# Shaping a nanobody against ribosomal protein bL9

Our target was bL9, a protein of the large ribosomal subunit, from the Patescibacteria group.

The target sequence: MKVIMLADVKKVGQRGTLITVADGYAQNVLIPKKLALPATAENVRSFEKRNQSAKDKVAMDATLAKKALAEIDGKVIEIQAKANEKGTLFESIHAKQVAQAILKQFKMSVPEDSILIVDGPIKKLGSHRVEVKIQSAFAELTVSLTGVN

The starting nanobody: QVQLVESGGGSVQAGGSLRLSCAASGKTDNIANMGWFRQAPGKEREGVAALNTVTGTTYYADSVKGRFTVSLDNAKNTVYLQMNSLKPEDTALYYCAATNNLLIRPFNPSDYAYWGQGTQVTVSA

The site combined a stretch of strand and loop, from target Arg15 to Thr20, with nearby Lys2 and Ile4 and a helical face running from Ala41 to Lys55. All three of the nanobody's binding loops, CDR1 to CDR3, reached it. I'll number residues sequentially along each chain, without an antibody numbering scheme. Every structure and change in binding here came from computation, not experiment.

## 1. L102M

Carrying L102M, the complex appeared less stable in the prediction than the starting design. In CDR3, Leu102 had nestled against target Ile4, Val44 and Phe47, with a backbone hydrogen bond to Gly16. Methionine gave no reliable pose, so I can only suggest that its flexible chain fitted this greasy patch less well.

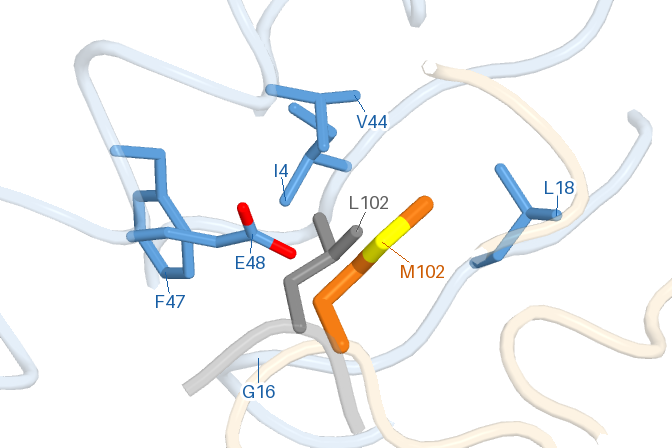
L102M near target Ile4, Val44 and Phe47, with the old side chain gray, the new one orange and the target's residues blue. These views use one predicted model apiece and draw its polar contacts as dashes; the text counts only contacts that most of the models share.

## 2. L102H

Let's talk about L102H, which was predicted to hurt binding badly. Again the pose was too uncertain to read contacts from. Histidine's polar ring was probably a poor match for the hydrophobic surface that leucine had covered.

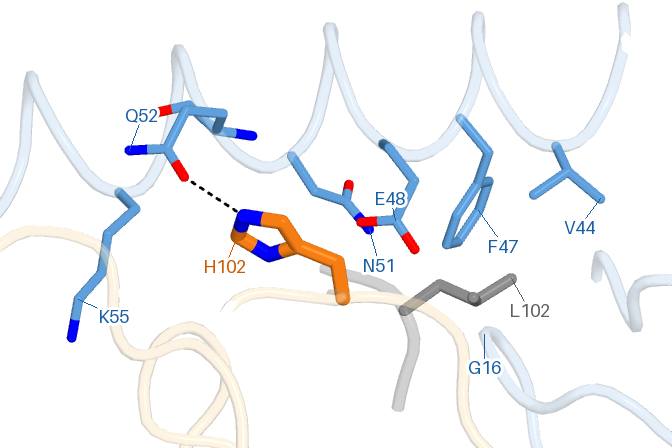
L102H with target Val44, Phe47 and Glu48.

## 3. I104V

The I104V mutant was predicted to bind about as well as the starting design. Ile104, in CDR3, had hydrogen-bonded to target Gln52 through its backbone, whereas valine only grazed that residue. Apparently neither that bond nor the extra carbon mattered much. We still had our starting design.

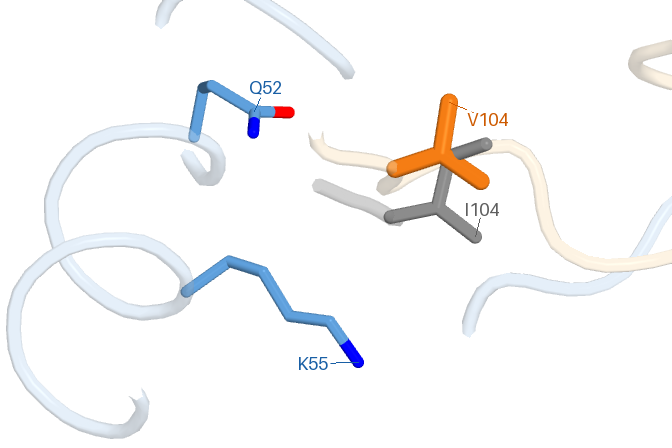
I104V with target Gln52 and Lys55.

## 4. N33Y

With N33Y, the modelled complex looked more stable than the starting design. Asn33, in CDR1, had made no lasting contact. The longer tyrosine reached target Glu48, lying against it and forming a hydrogen bond, which plausibly explained the gain.

CDR3 contacts shifted too. Binder Asn100 and Asn101 now met target Thr17, and Leu102 met Leu18, while target Lys55 lost its hydrogen bond to the Leu103 backbone and its salt bridge to Asp111. This mutant became the best design so far.

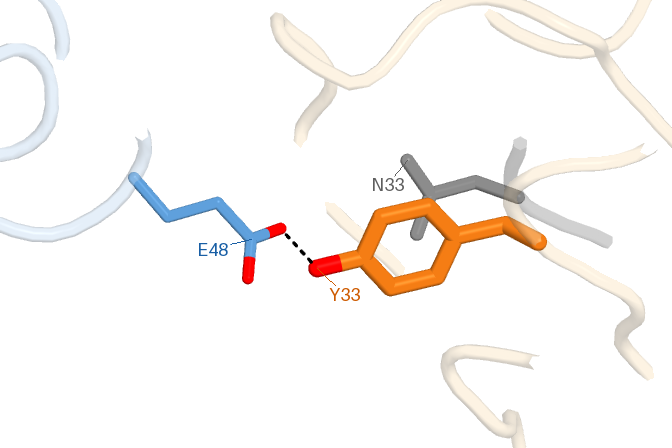
N33Y with target Glu48.

## 5. D29L

Now consider D29L, which left predicted binding about unchanged. This CDR1 position hydrogen-bonded to target Lys2 through its backbone, something leucine did just as aspartate had. Elsewhere, binder Leu103 lost touch with target Arg15. The mutation was not kept.

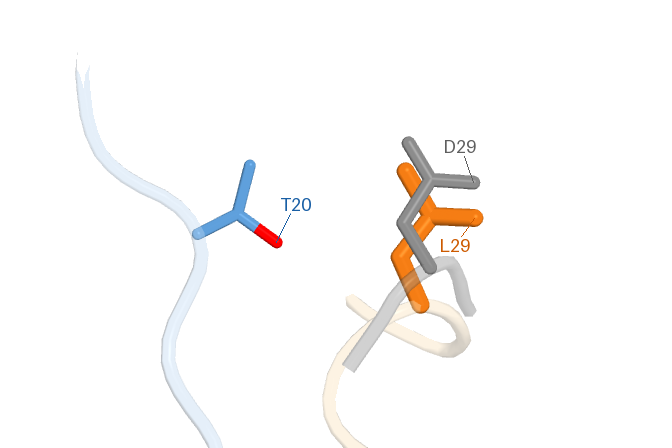
D29L with target Thr20.

## 6. L102I

The L102I mutant was a worse predicted binder than the best design so far. Isoleucine retained leucine's contacts with target Ile4, Leu18, Val44 and Phe47, kept the Gly16 backbone bond, and added Glu48. Its neighbour Leu103, however, lost target Arg15. Perhaps branching so close to the backbone sat awkwardly in this loop.

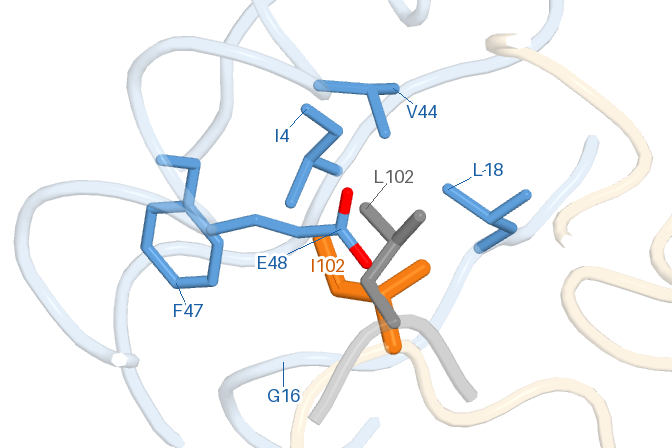
L102I with target Ile4, Leu18, Val44, Phe47 and Glu48.

## 7. L103Q

With L103Q in place, the computed complex appeared less stable than the best design so far. Leu103, in CDR3, had lain across target Arg15, Gly16, Phe47 and Asn51. Glutamine held on to only Gly16 and Phe47, suggesting that a polar amide covered this surface less well.

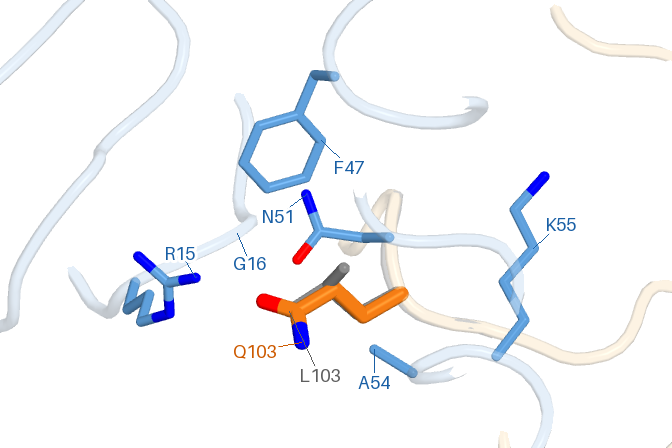
L103Q with target Arg15, Gly16, Phe47 and Asn51.

## 8. L103A

Let's turn to L103A, which sharply weakened predicted binding. Alanine gave up all of leucine's packing, leaving only a new backbone hydrogen bond to target Lys55. Taken with glutamine, this suggested that the position needed both bulk and hydrophobic character.

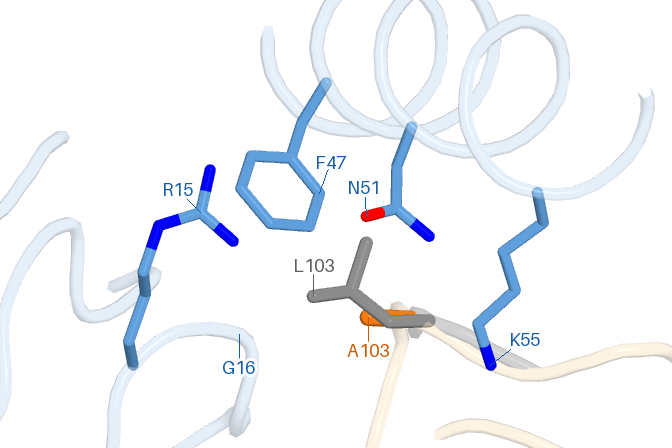
L103A with target Arg15, Phe47, Asn51 and Lys55.

## 9. V54I

As for V54I, the mutant was expected to bind about as well as the best design so far. Val54, in CDR2, had rested against target Val44, and isoleucine reached Leu18 and Ala41 as well. There seemed to be room for the extra carbon but little reward, so valine stayed.

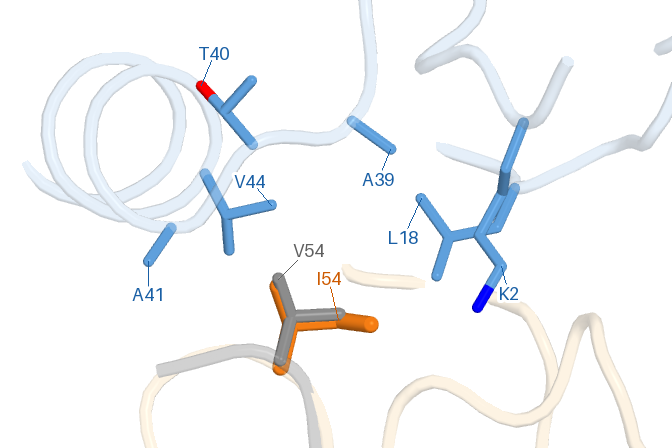
V54I with target Leu18, Ala41 and Val44.

## 10. I104Q

Carrying I104Q, the complex looked far less stable in the model than the best design so far. In that design, the Ile104 backbone hydrogen-bonded to target Lys55. Glutamine instead leaned against Gln52, and binder Arg105 gained a salt bridge to target Asp56. These contacts hardly explained so large a drop. Since valine had been tolerated earlier, the loop may have needed a branched, hydrophobic residue here.

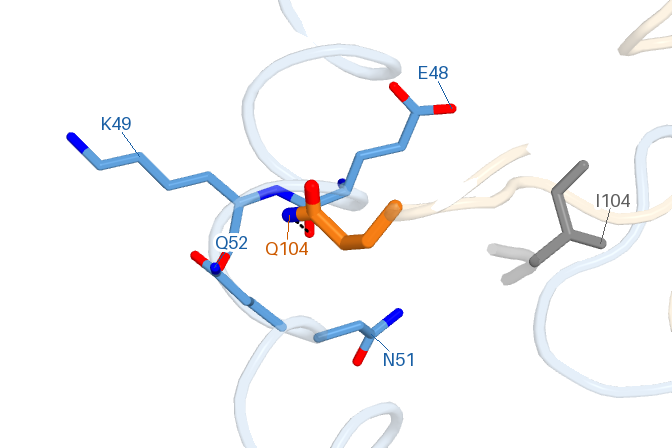
I104Q with target Glu48, Asn51 and Gln52, the old binder laid onto the new pose.

## 11. I31V

Next came I31V, which made no real difference to predicted binding. Isoleucine and valine at this CDR1 position both merely brushed target Leu18, so there was presumably little to lose. Ile31 remained.

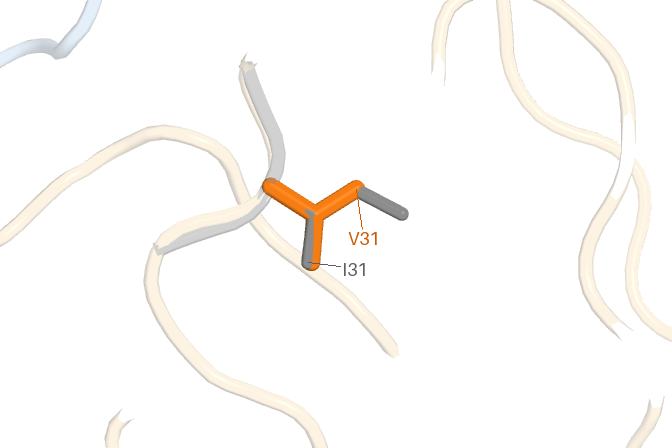
I31V, with no target residue close enough to be drawn.

## 12. L102F

The L102F mutant was a better predicted binder than the best design so far. Phenylalanine kept target Ile4, Leu18 and Val44 and the Gly16 backbone bond. It lost Phe47, and binder Ala32 lost target Leu18, so the contacts alone did not explain the gain. My inference is that a broad, rigid, nonpolar ring filled the patch better than leucine, methionine, isoleucine or polar histidine. We carried Phe102 forward alongside Tyr33.

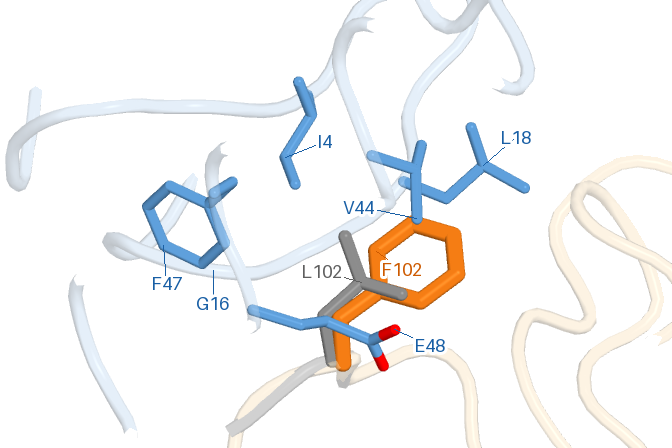
L102F with target Ile4, Leu18, Val44 and Phe47.

## 13. I31V

With I31V made on this new background, the modelled complex appeared as stable as the best design so far. Once more, either side chain made only glancing contact with target Leu18, and isoleucine stayed.

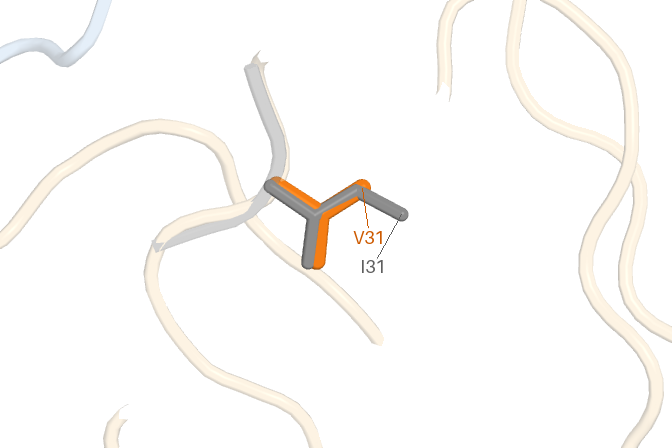
I31V, with the old binder laid onto the new pose and no target residue near enough to draw.

## 14. N30L

Let's look at N30L, which hurt predicted binding. Asn30, in CDR1, had sat against target Leu18 and Ile19 and hydrogen-bonded to Thr20. Leucine kept only Ile19. Its side chain cannot form hydrogen bonds, and losing the link to Thr20 was probably part of the cost.

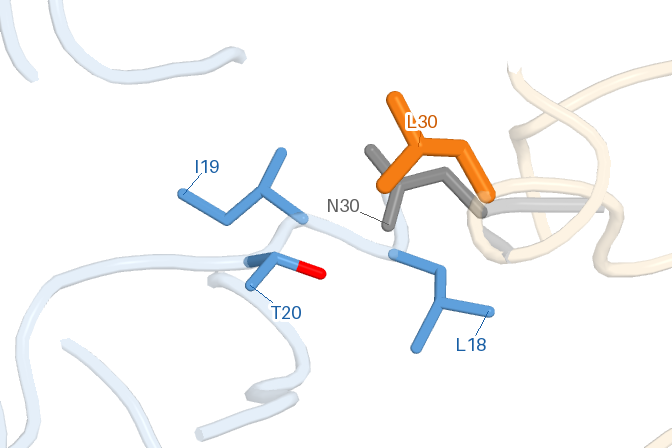
N30L with target Leu18, Ile19 and Thr20, the old binder laid onto the new pose.

## 15. D29L

Made on the design with Tyr33 and Phe102, D29L gave a better predicted binder than the best design so far, and it was kept. The backbone hydrogen bond to target Lys2 was present before and after, so the contacts offered no explanation. The same mutation had been neutral before Phe102 arrived, which hinted that its value depended on the background.

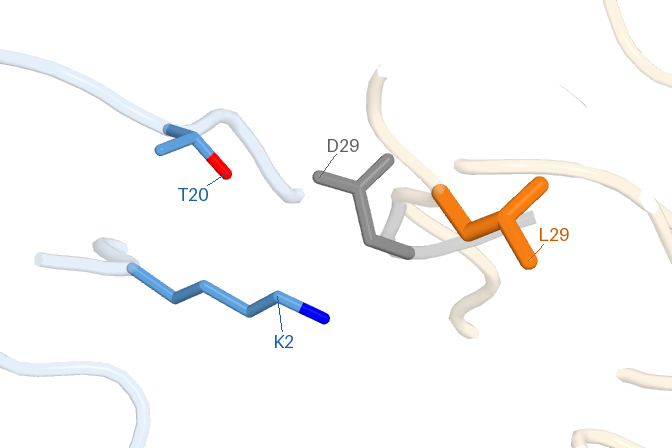
D29L with target Lys2 and Thr20.

## What this target wanted from a binder

The best design overall carried D29L, N33Y and L102F. It was predicted to bind far better than the starting nanobody, with a confidently modelled interface.

Its sequence: QVQLVESGGGSVQAGGSLRLSCAASGKTLNIAYMGWFRQAPGKEREGVAALNTVTGTTYYADSVKGRFTVSLDNAKNTVYLQMNSLKPEDTALYYCAATNNFLIRPFNPSDYAYWGQGTQVTVSA

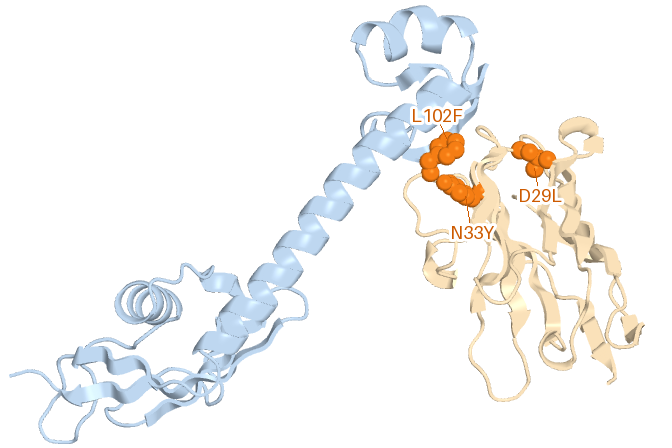
The whole final complex, with the target pale blue, the binder pale orange and the side chains that differ from the start as orange spheres.

The predictions favored a hydrophobic centre in CDR3: phenylalanine at binder position 102, against target Ile4, Leu18 and Val44, and leucine at 103, across Arg15, Gly16, Phe47 and Asn51. Backbone hydrogen bonds from binder Asn100 and Phe102 tied this loop to target Leu18 and Gly16.

Around that centre, they favored polar partners: binder Tyr33 for target Glu48, and binder Asn30 for target Thr20. In CDR2, Asn52 also bonded to Glu48 and Thr55 lay along the helix, though neither was varied. Leucine at 29 helped only in the later background, while positions 31, 54 and 104 accepted either valine or isoleucine.

Above all, the predictions argued against polar residues at 102, 103 or 104 and against shrinking 103. They also disfavored methionine or isoleucine at 102, and leucine in place of the hydrogen-bonding asparagine at 30.